User: The target is the Toprim domain of RecR, a recombination protein from Ruegeria sp., and the binder is an antibody Fv.

Target sequence: GELCVVEDVADLWAMERAGVFKGRYHVLGGTLSALDAIGPEDLRIPRLVDRVSTEGVSEVILALNATIDGQTTAHYIADQLSGRVKLTSLAQGVP

Starting design: VH: EVQLLESGGGLVQPGGSLRLSCAASGFTFSSYHMSWVRQAPGKGLEWVSSINPGGSDTYYADSVKGRFTISRDNSKNTLYLQMNSLRAEDTAVYYCARDLYNEEEFKYYLDVWGQGTTVTVSS VL: QAVLTQPASLSASPGASASLTCTLRSGISVEISSIYWYQQKPGSPPQYLLRYLSDSNKQQGSGVPSRFSGSKDASANAGILLISGLQSEDEADYYCMIRDNGNFVFGGGTKLTVL

The two are predicted to dock like this:
């Protein structure tokens, strides 16, 4: 199945309201930030990698915001999952 | 040719104020993020402040918060730094820099720098 | 404690390699940080060299020779700028930088002497 990665619960609800995605979600609770000392463990990224292996995930959709921190997080996750699963990136604009 | 030219530096007493200007030419100024970076004599680079293309989002280093204000006038292709309550440690060359802020290509570096304007804070 | 720490100076011979380190403060992981590098020659403003996040996510500045490259030493929590085939024009100050959505932090800089 498909697994969609979002920054927070508001993004999840926006995706649900749009009705275009029927798979499961992984909510990070933020973005990576070196200057704020927010690392992969803080966002449960190791658990995301584990979910890909254990939940029969065929595609991961990275629906992170088009900000430096959002895109840094997306690129980090893509590096962690490279060669393991199909990756699709959906850049979301910041209102 | 893309150019940035700073002005407004000079000698000022502690507690005084200065306004720096940066005249931009050769590119669509209103489309770019802009930054101020300073360098004290014989010292390294220190980021001071940044502003988005529309002027609505501003960011400051902790060392200047509450004392400095970044602004821009897109109709005049000019970036500003209003510096209040100046201190001796603000003595530096102040550079204006264009921020190549392109999330689609993941490019977030300062690609064009001016030659700088010197601010000296001394009694 | 400084966010980014660089050695003040480094010397190397022409034709050799120089490895310039940029150590992140405890609590800030190099593994998640894009490390940006700038070169500054006397009397001139800095110029962008390259960015390194990982081998699959890096970017060389326009016109920057391939003998400049980035890497990381995770055990030292450090970014590395490698300059191979050193030439006399590589003598300069080198700064690392990290940033987030609105903030930048530069290292203190390393003066590279080629002799």
């Amino acid at each position: 199945g498909e697994l969609c990665v979002v920054e927070d619960v508001a993004d999840l609800w926006a995706m649900e309201r749009a009705g275009v995605f029927k798979g499961r979600y992984h909510v990070l609770g933020g973005t990576l930030s070196a200057l704020d000392a927010i690392g992969p463990e803080d966002l449960r990224i190791p658990r995301l990698v584990d979910r890909v292996s254990t939940e029969g995930v065929s595609e991961v959709i990275l629906a992170l915001n088009a900000t430096i921190d959002g895109q840094t997080t997306a690129h980090y996750i893509a590096d962690q999952l490279s060669g393991r699963v199909k990756l699709t990136s959906l850049a979301q604009g910041v209102p | 040719e893309v150019q940035l030219l700073e002005s407004g530096g000079g000698l000022v007493q502690p507690g005084g104020s200065l306004r720096l200007s940066c005249a931009a030419s050769g590119f669509t100024f209103s489309s770019y993020h802009m930054s101020w970076v300073r360098q004290a004599p014989g010292k390294g680079l220190e980021w001071v402040s940044s502003i988005n293309p529309g002027g609505s989002d501003t960011y400051y280093a902790d060392s200047v918060k509450g004392r400095f204000t970044i602004s821009r006038d897109n109709s005049k292709n000019t970036l500003y730094l209003q510096m209040n309550s100046l201190r001796a440690e603000d003595t530096a060359v102040y550079y204006c820099a264009r921020d190549l802020y392109n999330e689609e290509e993941f490019k977030y570096y300062l690609d064009v720098w001016g030659q700088g304007t010197t601010v000296t804070v001394s009694s | 404690q400084a966010v980014l720490t660089q050695p003040a100076s480094l010397s190397a011979s022409p034709g050799a390699s120089a490895s310039l380190t940029c150590t992140l403060r405890s609590g800030i992981s190099v593994e998640i940080s894009s490390i940006y590098w700038y070169q500054q020659k006397p009397g001139s403003p800095p110029q962008y060299l390259l960015r390194y996040l990982s081998d699959s996510n890096k970017q060389q500045g326009s016109g920057v020779p391939s003998r400049f490259s980035g890497s990381k030493d995770a055990s030292a929590n450090a970014g590395i700028l490698l300059i191979s085939g050193l030439q006399s024009e590589d003598e300069a100050d080198y700064y690392c930088m990290i940033r987030d959505n609105g903030n930048f932090v530069f290292g203190g800089g390393t003066k590279l002497t080629v002799l």

Where is the site?

Advisor: It spans two stretches of target loop and helix, Leu32 to Pro40 and Ala66 to Asp79. The light chain reaches both, while heavy CDR3 meets the second. Binder residues are labelled heavy or light and numbered sequentially along each chain. All structures and binding effects here come from computation, not measurement.

User: Light Asn101, in CDR3, hydrogen-bonds to the backbone of target Ile68 and Asp69, and also bonds to and rests against the Asp69 side chain. Is binding lost with alanine in its place?

Advisor: Yes, predicted binding declines sharply, and no reliable pose emerges. Alanine's methyl group cannot form hydrogen bonds, so the loop probably loses an anchor.

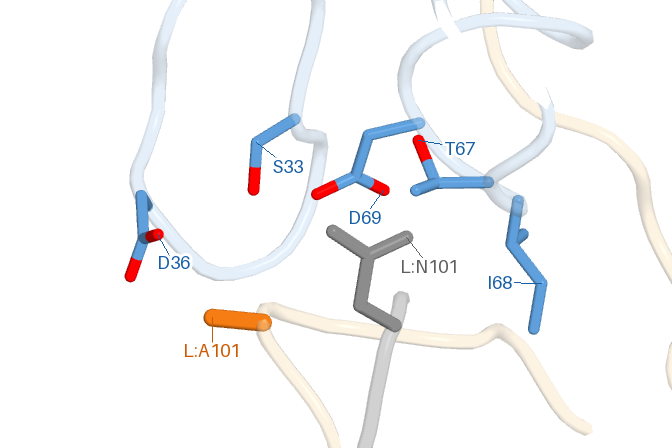
Alanine (orange) in place of light Asn101 (gray), with target Thr67, Ile68 and Asp69 in blue. Each close-up shows one of several predicted models, with close polar atoms joined by dashes; some don't hold up in repeat predictions, and the text doesn't count them.

User: Light Asp100 lies against target Leu35, close to the like charges of Asp36 and Asp69. Suppose glutamine takes its place. What happens to binding?

Advisor: Predicted binding decreases greatly, with no dependable placement of the binder. Removing the charge is not enough here, perhaps because glutamine is too long.

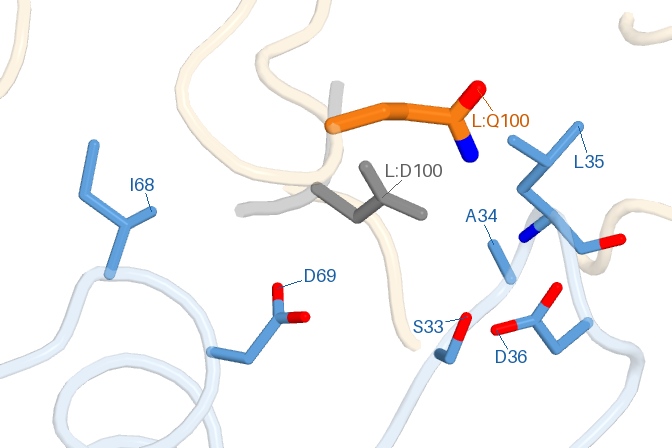
Glutamine in place of light Asp100, with target Leu35, Asp36 and Asp69.

User: Light Arg99, in the same loop, leans on target Ile68. What's the verdict on tyrosine in its place?

Advisor: Unfavorable: much weaker predicted binding. The pose is uncertain, but a rigid ring may be unable to follow arginine's flexible path beside Ile68.

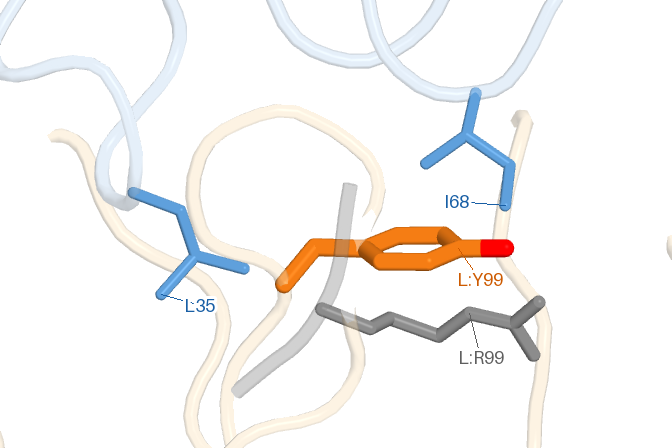
Tyrosine in place of light Arg99, with target Leu35 and Ile68.

User: Heavy Phe106, in CDR3, covers Gln71, Thr72 and His75 on a target helix. In what direction, if any, would histidine in its place move binding?

Advisor: Downward, in the prediction, with no trustworthy pose. The smaller, more polar ring probably covers this helix face less well.

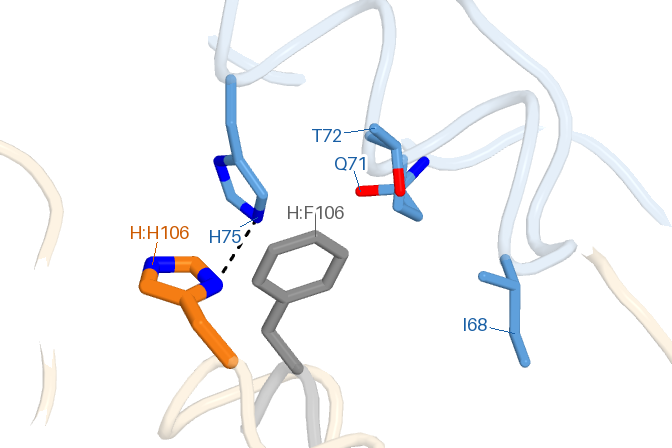
Histidine in place of heavy Phe106, with target Gln71, Thr72 and His75.

User: True or false: compared with the running best, leucine in place of light Arg99, which contacts target Ile68, changes binding very little.

Advisor: False; modelled binding deteriorates badly, and the binder's position is unclear. A greasy side chain seems insufficient even beside isoleucine, so arginine's reach or charge may matter.

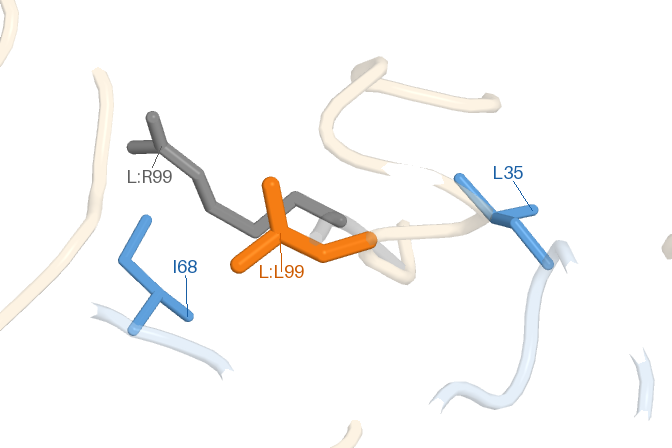
Leucine in place of light Arg99, with target Leu35 and Ile68.

User: Light Asn57, in CDR2, touches and hydrogen-bonds to target His75. Were the binder to carry histidine in its place, how would it fare?

Advisor: It is predicted to fare better, and this variant becomes the running best. Light His57 still rests on His75 but now hydrogen-bonds to target Asp79. Heavy Tyr108 and the backbone of heavy Glu103 also gain bonds to target Gln71. In exchange, light Ser56 loses its bond to Asp79, and light Asn101 loses its packing and bond with the side chain of target Asp69. The likely advantage is a ring that can pack and donate a hydrogen bond at once.

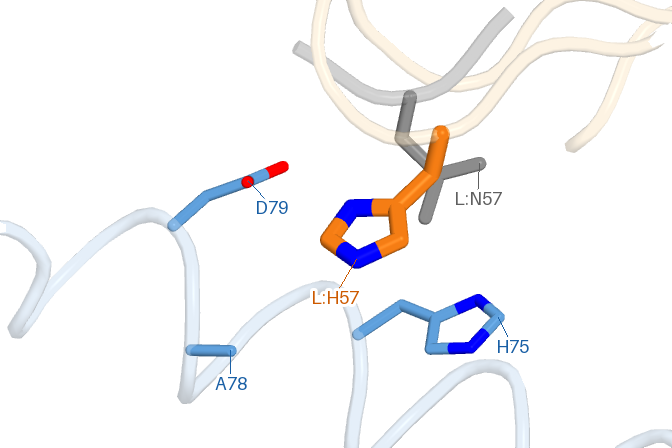
Histidine in place of light Asn57, with target His75, Ala78 and Asp79.

User: Heavy Lys107, in CDR3, makes no lasting contact with the target. Is binding lost with alanine in its place?

Advisor: Yes, computed binding falls steeply, leaving no convincing pose. Direct contacts do not explain this; the lysine may support the loop's shape or charge balance.

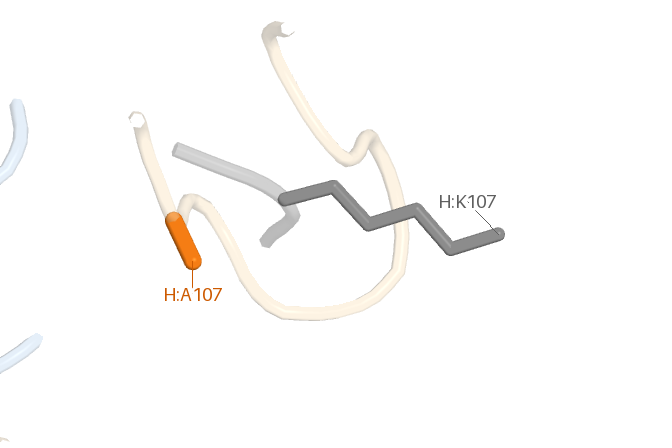
Alanine in place of heavy Lys107, with no target residue near enough to draw.

User: In the running best, heavy Phe106 rests on target Gln71 and His75. What happens with proline in its place?

Advisor: Binding is expected to decrease greatly, and the complex has no well-defined arrangement. Proline removes the aromatic surface and constrains the backbone, and either change could disrupt the loop's fit.

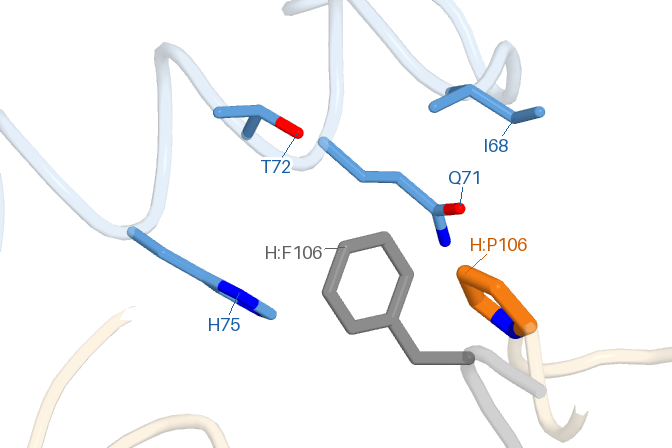
Proline in place of heavy Phe106, with target Gln71, Thr72 and His75.

User: Light Asn101 still hydrogen-bonds to the backbone of target Ile68 and Asp69. What's the verdict on leucine in its place?

Advisor: Unfavorable: weaker predicted binding. Leucine only grazes those residues, and heavy Tyr101 loses its contact with Ile68. Light Asp100 gains bonds to target Ser33 and the Leu35 backbone, but these apparently do not compensate. Leucine roughly resembles asparagine in shape, which suggests that the polar amide is what counts.

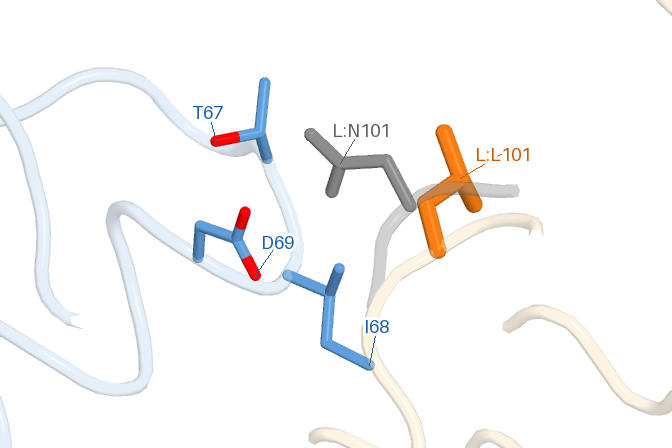
Leucine in place of light Asn101, with target Thr67, Ile68 and Asp69.

User: Light Ser33, in CDR1, just brushes target Ala34. Which way, if any, would arginine in its place move binding?

Advisor: Far downward, by the prediction. No credible pose results, possibly because there is too little room for a long, charged side chain.

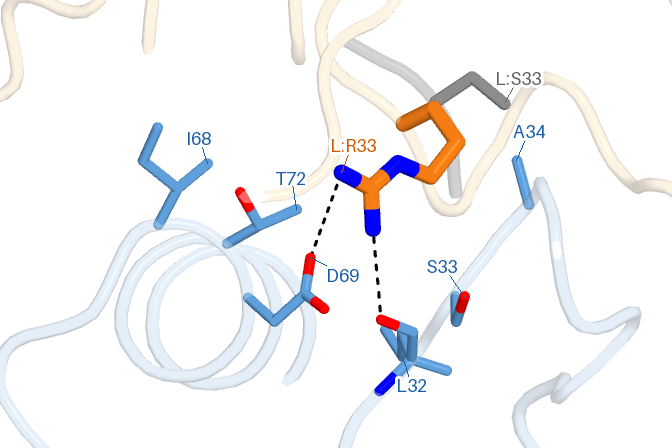
Arginine in place of light Ser33, with target Leu32, Ala34, Asp69 and Thr72.

User: Light His57 rests on target His75 and bonds to Asp79. True or false: phenylalanine in its place changes binding very little.

Advisor: False; predicted binding deteriorates. Phenylalanine keeps the His75 contact but cannot bond to Asp79. The binder shifts, and the heavy Glu103 backbone loses its bond to target Gln71. A ring alone seems to do only part of histidine's job.

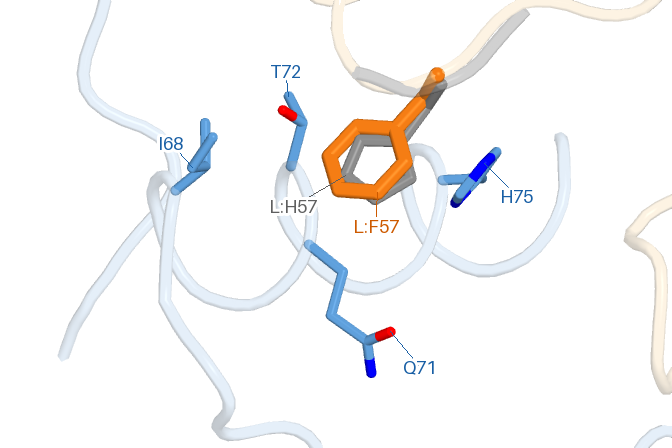
Phenylalanine in place of light His57, with target Gln71, Thr72 and His75.

User: Heavy Tyr108, in CDR3, lies against target Ile68 and Gln71 and hydrogen-bonds to the latter. How would the binder fare with leucine in its place?

Advisor: Far worse than the running best, the prediction says, and without a settled pose. A branched, wholly nonpolar side chain may suit this spot poorly, though the contacts leave the cause open.

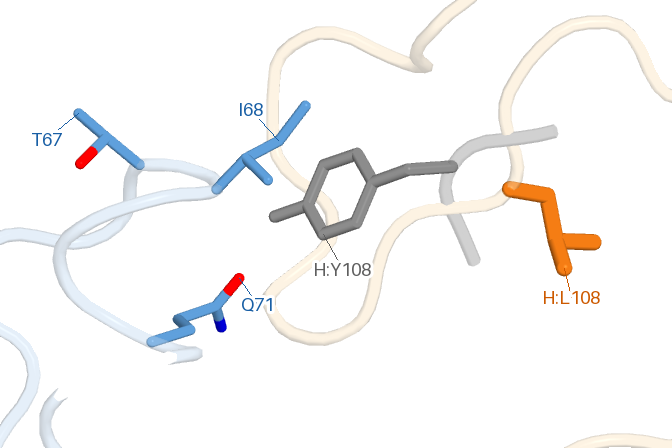
Leucine in place of heavy Tyr108, with target Thr67, Ile68 and Gln71.

User: Is binding lost with arginine in place of light Asn101, the partner of the target backbone at Ile68 and Asp69?

Advisor: Yes, modelled binding declines severely, and the binder cannot be placed reliably. Despite the acidic target residues nearby, arginine is probably too long to reproduce asparagine's close backbone bonds.

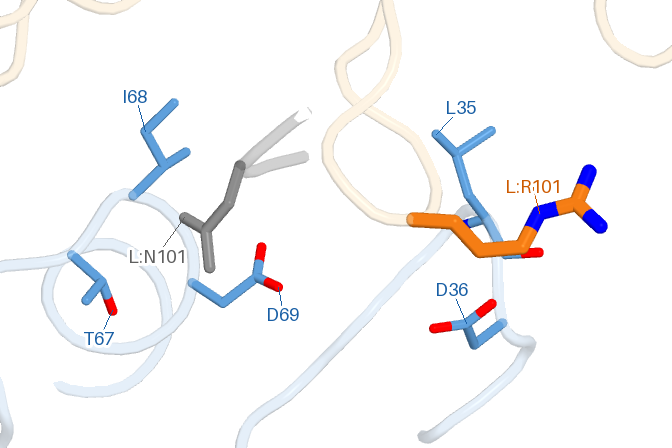
Arginine in place of light Asn101, with target Asp36, Ile68 and Asp69.

User: Light Ser54, in CDR2, hydrogen-bonds to target Asp79. Say asparagine takes its place. What happens to binding?

Advisor: Predicted binding drops a long way, and the pose is in doubt. Asparagine can donate hydrogen bonds too, but its extra bulk may spoil the spacing that suits serine's hydroxyl.

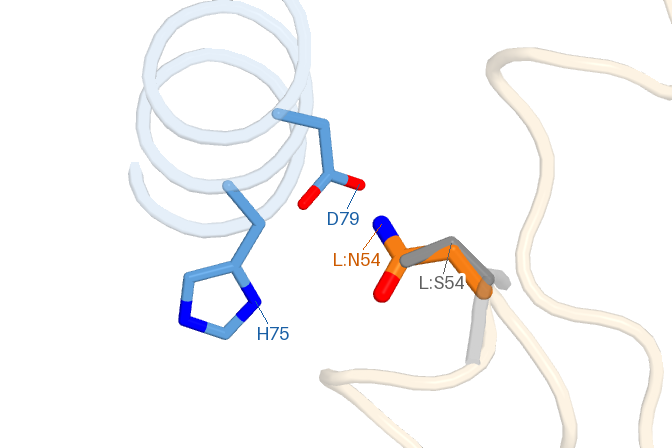
Asparagine in place of light Ser54, with target His75 and Asp79.

User: Light Asp100 still sits against target Leu35, near the negative Asp36 and Asp69. What's the verdict on serine in its place?

Advisor: Favorable: stronger predicted binding, so this edit joins light His57 in the running best. Serine only skims target Ser33, Leu35, Ile68 and Asp69, while light Asn101 recovers its packing and bond with the Asp69 side chain. Serine probably relieves charge repulsion without the bulk that glutamine brings.

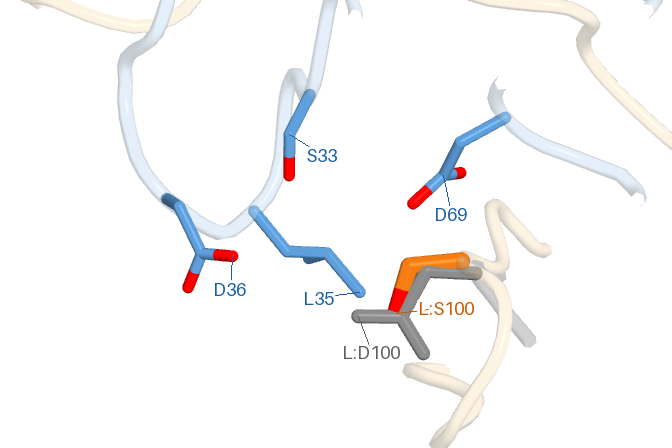
Serine in place of light Asp100, with target Leu35, Asp36 and Asp69.

User: Heavy Tyr108 now rests only on target Ile68. In what direction, if any, would serine in its place move binding?

Advisor: Upward, in the prediction, and this edit is carried forward too. Serine hardly reaches Ile68, but heavy Phe106 now packs against that residue, and heavy Tyr101 gains contact with target Thr67. A small polar residue may let these rings settle in a way leucine does not, although the leucine variant comes from an earlier running best.

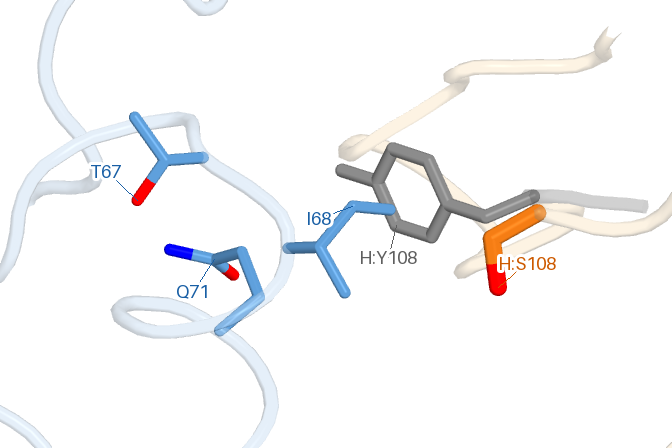
Serine in place of heavy Tyr108, with target Thr67, Ile68 and Gln71.

User: Light Ser100 has only glancing contact with target Leu35, Ile68 and Asp69. True or false: histidine in its place changes binding very little.

Advisor: False; computed binding deteriorates greatly. Histidine presses against target Ser33, Ala34, Leu35 and Asp69, and hydrogen-bonds to Asp69 and the backbone of Ala34 and Leu35. These added contacts do not explain the decline, but the pose moves, so the ring may push the binder out of a better overall fit.

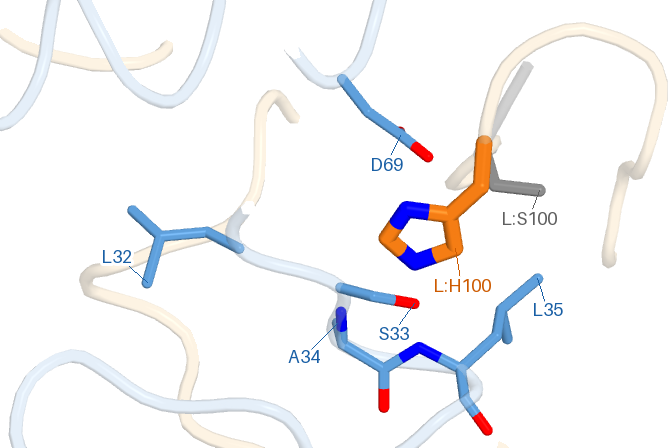
Histidine in place of light Ser100, with target Ser33, Ala34, Leu35 and Asp69.

User: Were the binder to carry glycine in place of light Ser33, which scarcely meets target Ala34, how would it fare?

Advisor: It is expected to fare far worse than the running best, with no clear pose. So faint a contact hardly accounts for that. Glycine may loosen the loop, whereas arginine may crowd it.

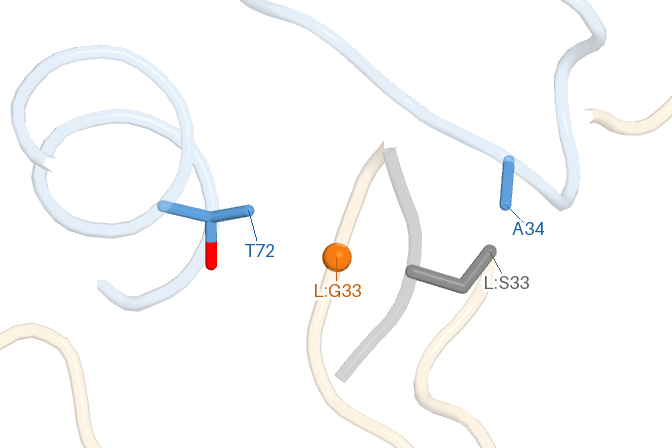
Glycine in place of light Ser33, with target Ala34 and Thr72.

User: Which design is best overall?

Advisor: The one with histidine in place of light Asn57, serine in place of light Asp100 and serine in place of heavy Tyr108. It is predicted to bind far better than the start, and its interface is modelled with confidence.

Final design: VH: EVQLLESGGGLVQPGGSLRLSCAASGFTFSSYHMSWVRQAPGKGLEWVSSINPGGSDTYYADSVKGRFTISRDNSKNTLYLQMNSLRAEDTAVYYCARDLYNEEEFKSYLDVWGQGTTVTVSS VL: QAVLTQPASLSASPGASASLTCTLRSGISVEISSIYWYQQKPGSPPQYLLRYLSDSHKQQGSGVPSRFSGSKDASANAGILLISGLQSEDEADYYCMIRSNGNFVFGGGTKLTVL

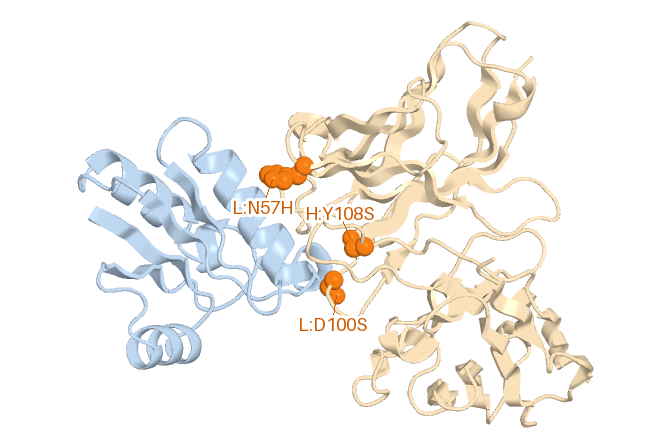
The whole final complex, with the target pale blue, the binder pale orange and the side chains that differ from the start as orange spheres.

User: What does this target want from a binder?

Advisor: The predictions favor well-spaced polar contacts at two target aspartates. Asp69 and the adjoining backbone suit light Asn101, ideally with a small, uncharged neighbor such as light Ser100. Asp79 suits the short hydroxyl of light Ser54 and the polar ring of light His57, which also joins light Leu53 against target His75.

Around these, they favor nonpolar packing. Heavy Tyr101 and heavy Phe106 cover the target from Thr67 to His75, with serine preferred at heavy position 108, and light Arg99 also meets target Ile68. Light Ile28 and light Ile32 cover target Ala34, while light Ile98 and light Val105 cover target Leu35, though no variant tests those four.

The predictions argue against negative charge or bulk at light position 100, replacing light Asn101, light Arg99 or heavy Phe106, enlarging light Ser54, and leucine at heavy position 108. They also favor keeping light Ser33 and heavy Lys107, which seem to matter despite making little or no contact with the target.